Interviewer: The site on this target, a YgiT-type zinc finger domain protein from candidate division NC10, poses a mixed chemical problem. Greasy side chains sit right beside acidic and basic ones, so a binder has to cover the grease without leaving charges unpaired. The two chains are these.
Target: MKCDICGKNSAKVRRLTQPVGRDSSSFLVRNVPVVSCLSCGESYLTAETLKELERMRLHWRELTKQEKVPVATFVGAA
Starting binder: SLSRMAERIIELAREAIRNVDAGEDKSDVVADIQKEVLKLKRIDEKLSGETKYELKRRVTKLKDVFALSEEEVRKVLIELKDIVKRQL

The two are predicted to dock like this:
């Protein structure tokens, strides 16, 4: 597909997991379409994807289910 | 041109800040900011490596816009606007 950054026909959609929300309202969204260009190396979210993520953030209680995920904490000085 | 691209990004940032302050949807404007800043970053001979790093950092924060507070979003937008304005 066409890359909106460099204009070359070398972009593809990658399906990635993205964090949404903050603190106690934080959750993960799977299968988020991210446009990634093989030519220029940039990636971006479309307006449609950003609108859907905002909708999911506003309605997360109805849209999410609880799952167990392993969590690690970075240890060390910045 | 650098000046035209910079002016466009500044206008988008102002619009996004207004949307944040009004509690309005900012998704379209944030999508446009991502693209325009990434296009500006590609102008190698006009921008320093430090400027490109600072721009990339703020665009990366905006990819997580829905994980930021309104104050954090507003701050990132102002910083992005100021970085771009200095290139004029």
């Amino acid at each position: 597909m066409k890359c909106d950054i460099c204009g070359k026909n070398s972009a593809k959609v990658r399906r990635l997991t993205q964090p949404v929300g903050r603190d106690s309202s934080s959750f993960l969204v799977r299968n988020v379409p991210v446009v990634s260009c093989l030519s220029c190396g940039e990636s971006y979210l479309t307006a449609e994807t950003l609108k859907e993520l905002e909708r999911m953030r506003l309605h997360w209680r109805e849209l999410t289910k609880q799952e167990k995920v392993p969590v690690a904490t970075f240890v060390g000085a910045a | 041109s650098l000046s035209r691209m910079a002016e466009r990004i500044i206008e988008l940032a102002r619009e996004a800040i207004r949307n944040v302050d009004a509690g309005e949807d900012k998704s379209d404007v944030v999508a446009d900011i991502q693209k325009e800043v990434l296009k500006l970053k590609r102008i190698d001979e006009k921008l320093s490596g430090e400027t490109k790093y600072e721009l990339k950092r703020r665009v990366t924060k905006l990819k997580d816009v829905f994980a930021l507070s309104e104050e954090e979003v507003r701050k990132v937008l102002i910083e992005l606007k100021d970085i771009v304005k200095r290139q004029l």
What does the starting design do there?

Designer: It is an 88-residue helical minibinder, and its second helix does most of the touching. On that helix, Leu38 and Lys39 lie against the target's Ile5, Lys35 pairs with the target's Asp4, and Gln34 hydrogen-bonds to the backbone of the target's Leu45. Helix 3 adds Lys56, paired with the target's Glu42, and Phe66, which rests on the target's Leu50, Leu53 and Glu54. Every structure and every outcome here is computed; none is measured. The starting design is the first running best.

Interviewer: Take L38Y first. What does the leucine do?

Designer: Leu38 sits on helix 2 and covers the target's Ile5 and Glu42. With tyrosine there, the mutant is predicted to bind far more weakly, so the starting design stays the running best. The model finds no placement of Tyr38 that can be trusted, so there are no new contacts to read. A likely reason is size: tyrosine is bulkier than leucine, and it brings a polar hydroxyl to a greasy spot.

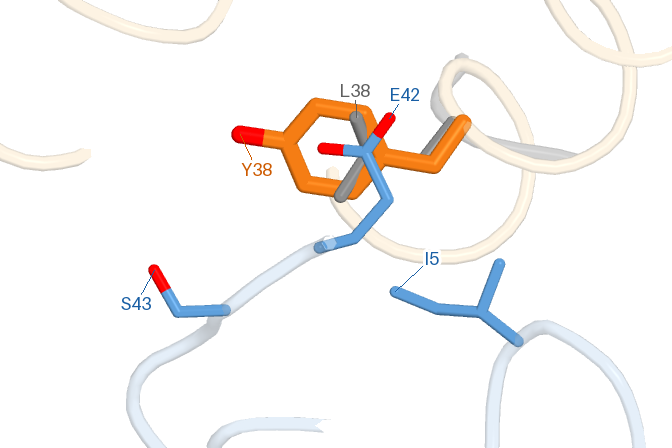
L38Y close-up, with the old side chain in gray, the new one in orange and the target's Ile5, Glu42 and Ser43 in blue. Dashes in these pictures mark polar contacts in a single prediction; the text counts only contacts that most of the models share.

Interviewer: And E72V, out on helix 4?

Designer: Glu72 forms a salt bridge with the target's Arg22. Swapping it for valine leaves predicted binding about unchanged, and the substitution is not carried forward. Val72 makes no lasting contact with the target. Valine has no charge to offer Arg22, so the pairing is gone, yet the score hardly notices. That suggests this salt bridge contributes little to the modelled interaction.

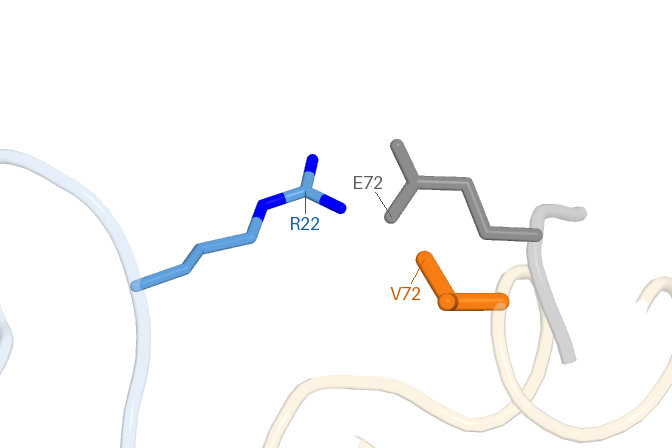
E72V close-up, with the target's Arg22.

Interviewer: K39E reverses a charge on helix 2. What is the lysine touching?

Designer: Lys39 lies against the target's Ile5, with the acidic Asp4 close by. Computed binding goes down by a wide margin with glutamate, and the running best stands. No reliable pose emerges for Glu39. The probable trouble is charge, since a negative side chain now faces a neighbourhood that already holds a negative target residue.

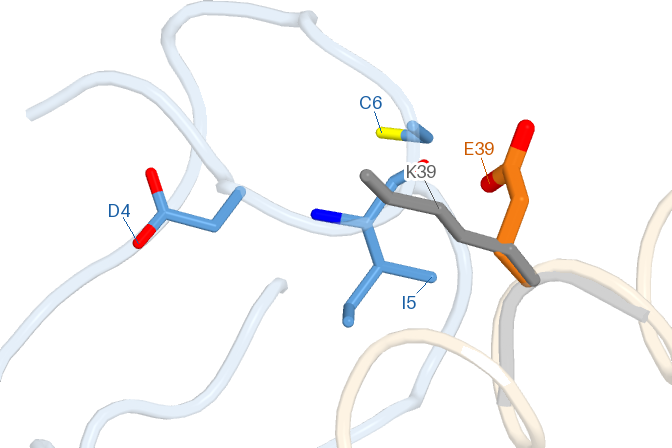
K39E close-up, with the target's Asp4, Ile5 and Cys6.

Interviewer: L38R puts a long, positive side chain at position 38. How does that compare?

Designer: The leucine it replaces touches Ile5 and Glu42 of the target, so in principle an arginine could pair with that glutamate. By the score, though, the mutant is far inferior to the running best, which remains the starting design. The model does not settle on a dependable position for Arg38. The inference is that a large charged group is a poor substitute for a compact greasy one against Ile5, even with an acid nearby.

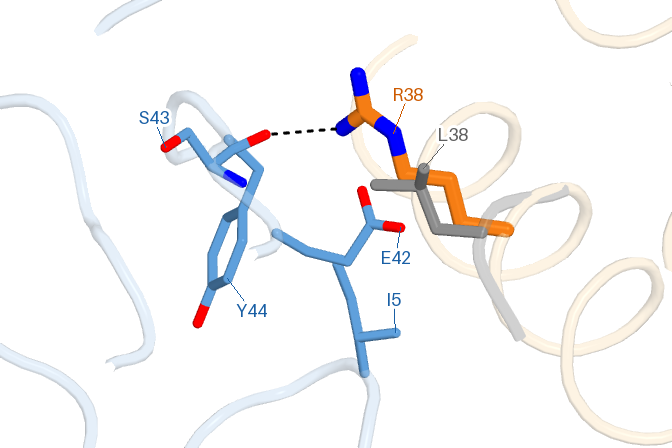
L38R close-up, with the target's Ile5, Glu42, Ser43 and Tyr44.

Interviewer: Now E70P, at the start of helix 4. Does the glutamate have a partner?

Designer: No, Glu70 has no steady contact with the target. The proline mutant is predicted to bind more tightly, and it becomes the running best. Pro70 doesn't reach the target steadily either. The one gain is nearby, where the binder's Leu68 now rests on the target's Arg22. That is thin evidence, and the contacts don't really explain the improvement.

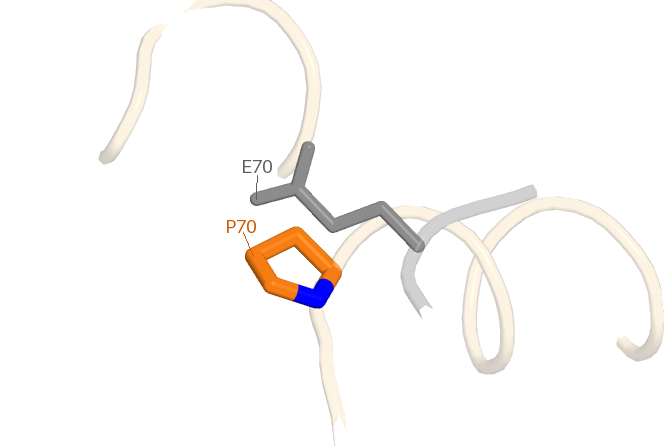
E70P close-up, where no target residue is close enough to be drawn.

Interviewer: With proline 70 in place, K26P changes the loop before helix 2. What is at stake?

Designer: Lys26 forms a salt bridge with the target's Glu54. Replacing it makes the modelled interaction much weaker, so the lysine stays. Pro26 has no steady contact with the target. Elsewhere, Lys56 lets go of the target's Glu42 and Leu68 leaves Gly21, while Phe66 gains a backbone hydrogen bond to Arg57 and Ala67 moves onto Gly21. The simplest reading is that Glu54 loses its positive partner, which proline cannot replace.

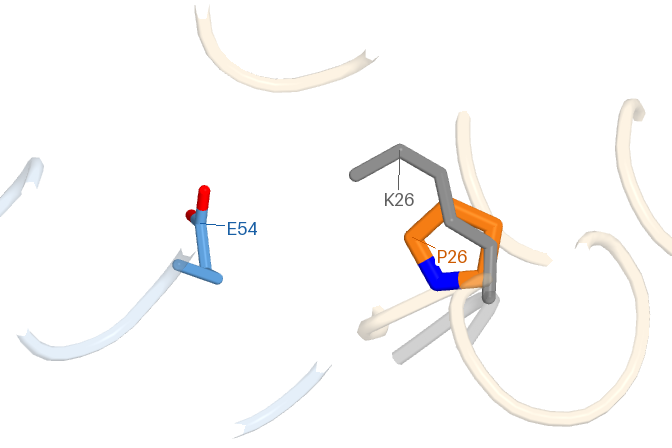
K26P close-up, with the target's Glu54.

Interviewer: L38K is the next substitution at position 38. Could a slimmer positive chain keep the leucine's contacts?

Designer: Leu38 still covers Ile5 and Glu42 in the running best, and Lys38 does keep both. Even so, predicted binding is sharply reduced, and the leucine is retained. The lysine even adds a salt bridge with Glu42 and a hydrogen bond to the backbone of the target's Ser43. Against that, Lys41 and Lys56 both lose their own salt bridges with Glu42. It looks as though the new charge competes for an acid that is already served, at the expense of a greasy side chain.

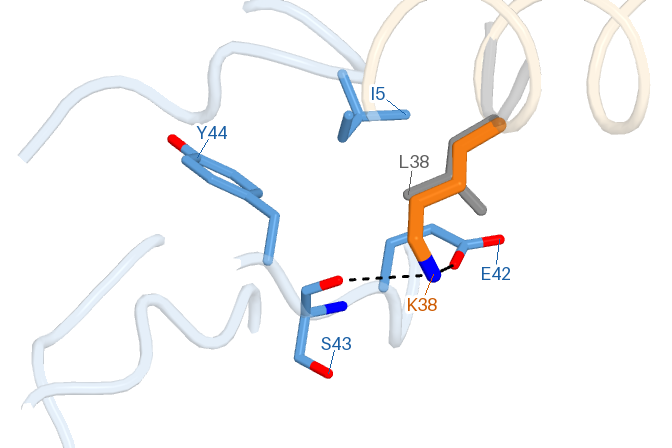
L38K close-up, with the target's Ile5, Glu42, Ser43 and Tyr44.

Interviewer: What about Q34F, one turn earlier on the same helix?

Designer: Gln34 lies against the target's Tyr44, and its side chain hydrogen-bonds to the backbone of Leu45. The phenylalanine mutant is predicted to bind far more weakly than the running best, which doesn't change. Phe34 has no trustworthy pose. Whatever its position, a phenylalanine side chain cannot make that hydrogen bond, and this is the likeliest cost.

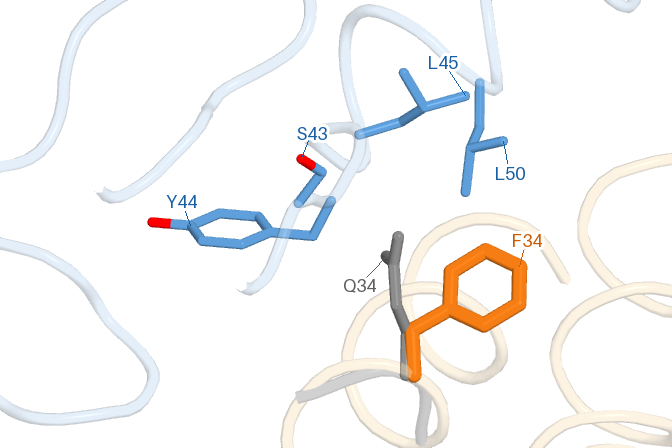
Q34F close-up, with the target's Ser43, Tyr44, Leu45 and Leu50.

Interviewer: K35A trims a side chain right beside it. What does the lysine hold?

Designer: Lys35 touches the target's Asp4, Ile5 and Tyr44, and it forms a salt bridge with Asp4. Cut back to alanine, the mutant scores far below the running best and is dropped. Ala35 just grazes Ile5. Two contacts appear elsewhere, a hydrogen bond from Ser27 to the backbone of Lys51 and Ala67 against Val20, but they don't make up the difference. Alanine is short and uncharged, so both the reach and the pairing with Asp4 are lost.

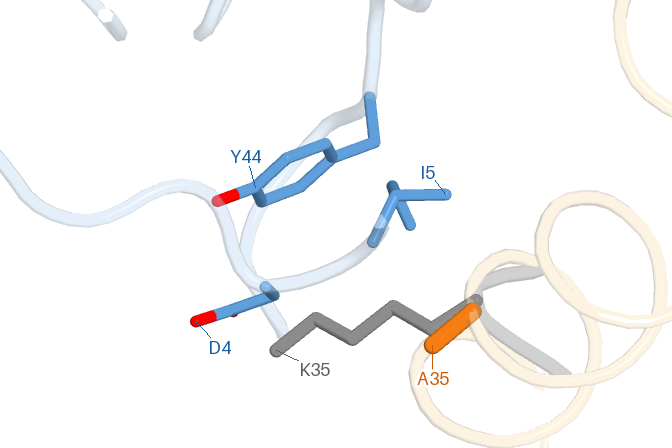
K35A close-up, with the target's Asp4, Ile5 and Tyr44.

Interviewer: K26N keeps position 26 polar but removes the charge. Is polarity enough for Glu54?

Designer: The lysine's salt bridge with Glu54 is again what is being replaced. Computed binding goes down heavily, and Lys26 stays in the running best. Asn26 finds no steady contact with the target. Asparagine is polar but shorter and neutral, so the result fits the idea that Glu54 needs a positive charge within reach.

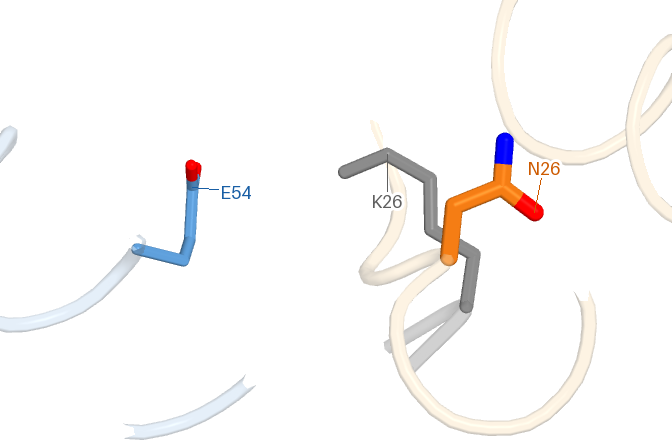
K26N close-up, with the target's Glu54.

Interviewer: Next come two substitutions at once, Y53R and F66Y, both on helix 3. What do the old residues do?

Designer: Tyr53 has no steady contact with the target, while Phe66 rests on Leu50 and Glu54. Together the changes are superior by the score, and the double mutant becomes the running best. Arg53 still touches nothing steadily, and Tyr66 keeps Leu50. Nearby, Lys63 gains a backbone hydrogen bond to the target's Gln18 and a hydrogen bond to Ser43, and Ala67 settles on Val20, while Arg42 leaves Cys40. Tyrosine keeps the aromatic ring that covers Leu50, which may be why the swap is tolerated. The two changes were never separated, so neither can claim the gain.

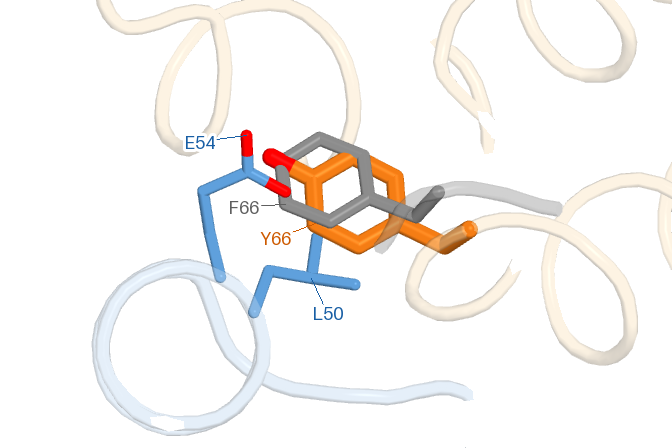
F66Y close-up, with the target's Leu50 and Glu54.

Interviewer: Q34M offers a flexible, greasy side chain at position 34. What becomes of the glutamine's contacts?

Designer: Gln34 still has Tyr44 beside it and its hydrogen bond to the backbone of Leu45. With methionine, the modelled interaction gets much weaker, and the glutamine is kept. Met34 makes only glancing contact with Leu45 and Leu50. Lys63 also loses its hold on Gln18 and Leu45, and Ala67 comes off Val20, though Asp28 gains a salt bridge with Lys51. Like phenylalanine, methionine cannot supply the glutamine's hydrogen bond, which is the probable reason.

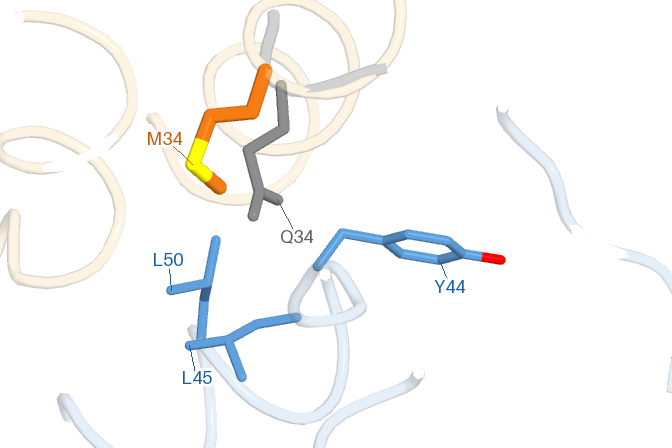
Q34M close-up, with the target's Tyr44, Leu45 and Leu50.

Interviewer: K56R and P70W arrive as a pair. What does each replace?

Designer: Lys56, on helix 3, forms a salt bridge with the target's Glu42, and Pro70 now touches Arg57. The pair is predicted to bind far more weakly, so both old residues remain. Neither Arg56 nor Trp70 has a steady contact with the target. Tyr66 also leaves Leu50, and Lys63 loses its contacts with Gln18 and Leu45, while Ser27 gains a hydrogen bond to the backbone of Lys51. Tryptophan is much larger than proline and may not fit, but the two changes came together and the blame can't be divided.

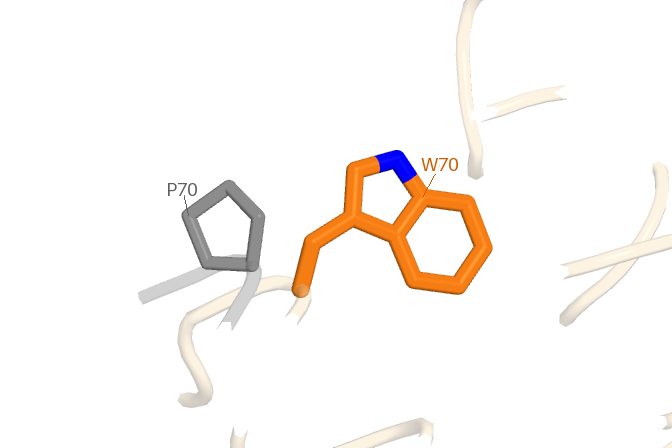
P70W close-up, with the old binder laid onto the new pose and no target residue close enough to be drawn.

Interviewer: L68D swaps grease for charge at the end of helix 3. What does the leucine cover?

Designer: Leu68 lies against the target's Val20 and Gly21. The aspartate mutant shows improved predicted binding, and it takes over as the running best. Asp68 stays on Gly21 and hydrogen-bonds to that residue's backbone. Ser27 shifts from Leu50 to Ala47 and Arg42 touches Cys40 again, while Lys63 loses its backbone hydrogen bond to Gln18 and Ala67 leaves Val20. One blemish is Asp25, which now sits near Glu54 with the same charge. The likely benefit is polarity: aspartate can satisfy a backbone group that leucine cannot.

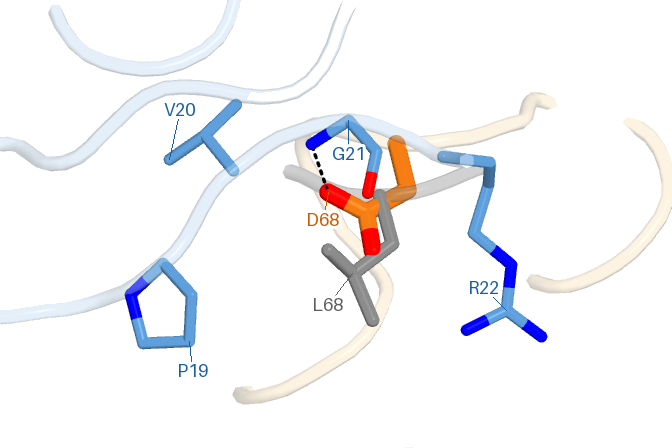
L68D close-up, with the target's Pro19, Val20, Gly21 and Arg22.

Interviewer: D64G strips a side chain from helix 3. Is it doing anything at the interface?

Designer: Very little, since Asp64 only grazes the target's Gln18. The glycine mutant is nonetheless inferior by the score, and the aspartate stays. Gly64 has no steady contact. The backbones of Ala67 and Asp68 each gain a hydrogen bond to Arg57, which should help if anything, so the contacts don't account for the loss.

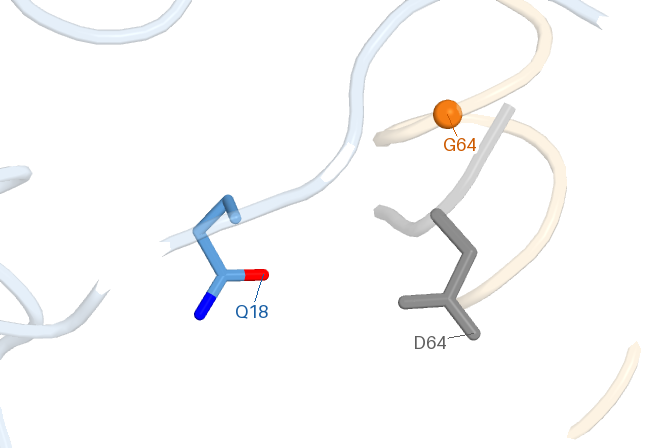
D64G close-up, with the target's Gln18.

Interviewer: K26I makes position 26 greasy. How does it fare against Glu54?

Designer: Lys26 still holds its salt bridge with Glu54 in the running best. Isoleucine brings a large drop in predicted binding, and the lysine is retained. Ile26 has no steady contact with the target. Ser27 leaves Ala47, Lys41 loses Glu42 and Arg42 leaves Cys6, with only Lys63 gaining a touch on Leu50. As with proline and asparagine, the replacement has no positive charge for Glu54.

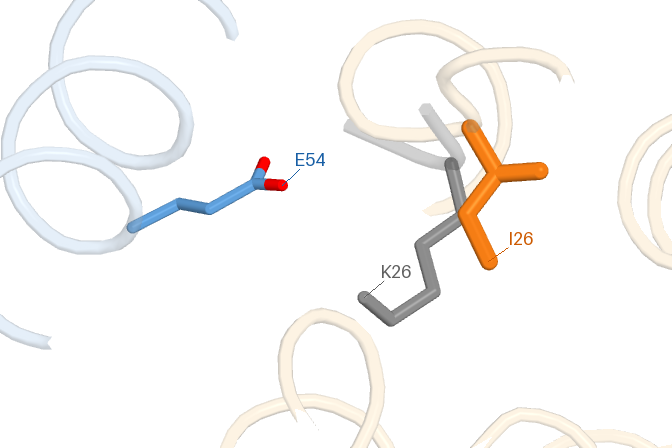
K26I close-up, with the target's Glu54.

Interviewer: I43E is at the far end of helix 2. Does the isoleucine meet the target?

Designer: Ile43 makes no steady contact. With glutamate, predicted binding is essentially unchanged, and the running best keeps its isoleucine. Glu43 only brushes the target's Ile5. A position this marginal to the interface probably has little effect on the score.

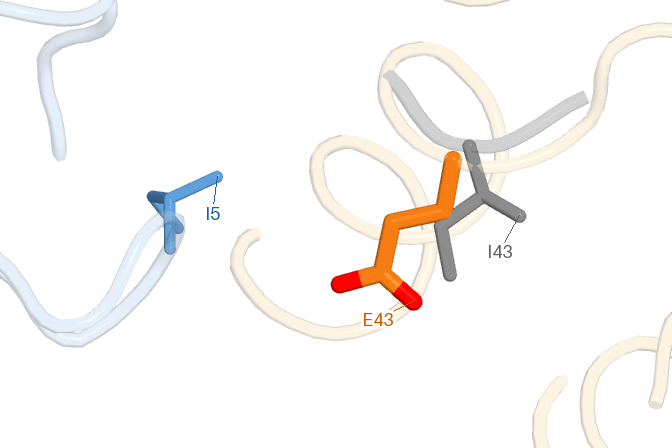
I43E close-up, with the target's Ile5.

Interviewer: D25E and K39E come together. What are the starting contacts?

Designer: Asp25, in the loop before helix 2, sits near Glu54 with a like charge, and Lys39 lies against Ile5. The double mutant is predicted to bind more weakly, so neither change is carried forward. Glu25 keeps the same unfavourable closeness to Glu54, and Glu39 hardly reaches Ile5. Glutamate at 39 also scored badly alone in the starting design, so it is a plausible culprit, again through its charge near Asp4, but this pair doesn't prove it.

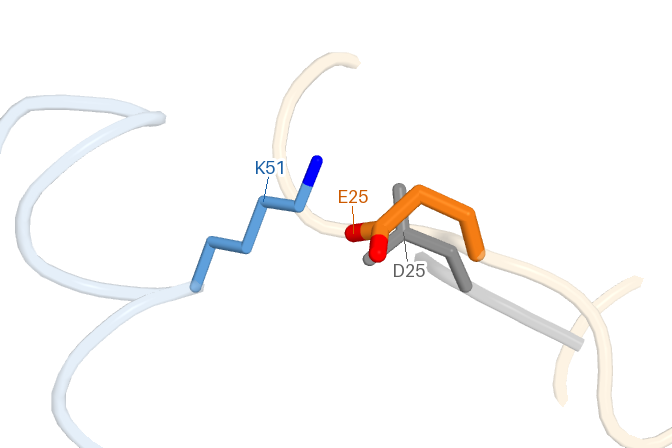
D25E close-up, with the target's Lys51.

Interviewer: And S27I, at the start of helix 2?

Designer: Ser27 touches the target's Ala47 and Lys51. Isoleucine makes computed binding fall steeply, and the serine stays. Ile27 lies on Leu50 and Lys51 but gives up Ala47. Val30 leaves Leu50, and both Lys41 and Lys56 lose Glu42, despite new salt bridges from Asp28 to Lys51 and from Asp68 to Arg57. Isoleucine is bulkier than serine, and it may crowd this close contact and disturb its neighbours.

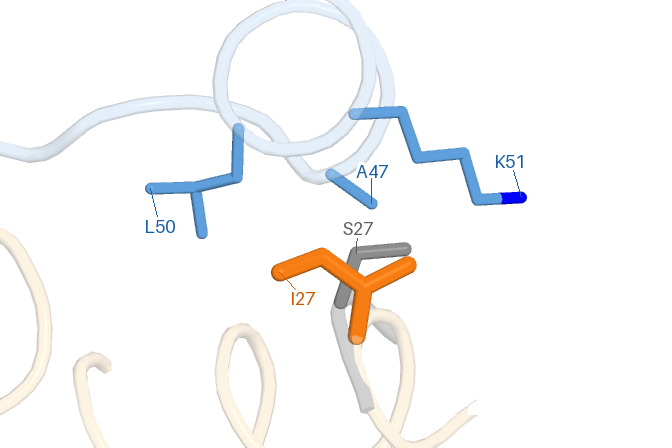
S27I close-up, with the target's Ala47, Leu50 and Lys51.

Interviewer: So which design stands at the end?

Designer: The one carrying E70P, Y53R, F66Y and L68D. It is predicted to bind far more tightly than the starting design, and its modelled interface is a confident one. Whether it binds in reality is unknown.
Final binder: SLSRMAERIIELAREAIRNVDAGEDKSDVVADIQKEVLKLKRIDEKLSGETKRELKRRVTKLKDVYADSPEEVRKVLIELKDIVKRQL

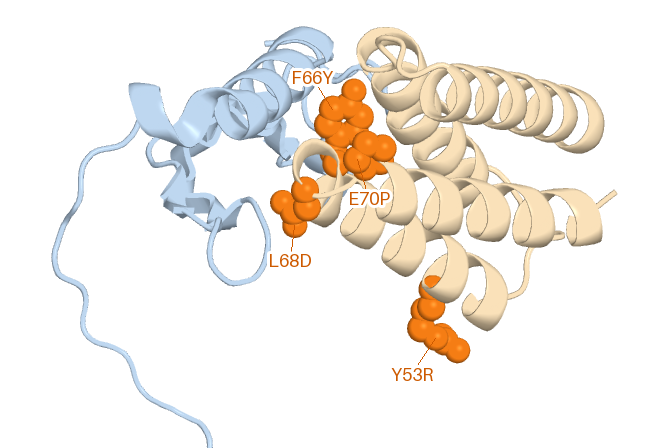
The whole final complex, with the target in pale blue, the binder in pale orange and the side chains that differ from the start as orange spheres.

Interviewer: What, then, does this target want from a binder?

Designer: The predictions favor a second helix that changes very little. Position 38 wants leucine against Ile5; tyrosine, arginine and lysine all score far worse, even though lysine keeps the contacts. Position 34 wants a side chain that can hydrogen-bond to the backbone of Leu45, as glutamine does and phenylalanine and methionine can't. Position 35 wants a long positive chain for Asp4, judging by alanine alone. Position 39 appears to want lysine rather than glutamate, and position 27 favors small serine over isoleucine.

Just before that helix, position 26 wants a positive charge for Glu54, since proline, asparagine and isoleucine all fail to replace the lysine by the score. On helix 3, position 68 favors aspartate over leucine beside Gly21. An aromatic ring at 66 suits Leu50, though the tyrosine was only tried together with Y53R. Lysine at 56 pairs with Glu42, but its one replacement came with P70W, so its own weight is unknown. Proline at 70 is favored over glutamate for reasons the contacts don't show.

What to avoid is negative charge near Asp4, bulk or charge in place of Leu38, and the loss of a side chain that pairs with Glu54 or Asp4. A contact alone is no guarantee, either: losing the salt bridge between Glu72 and Arg22 costs almost nothing in the predictions, while Lys38 gains contacts and still scores far worse.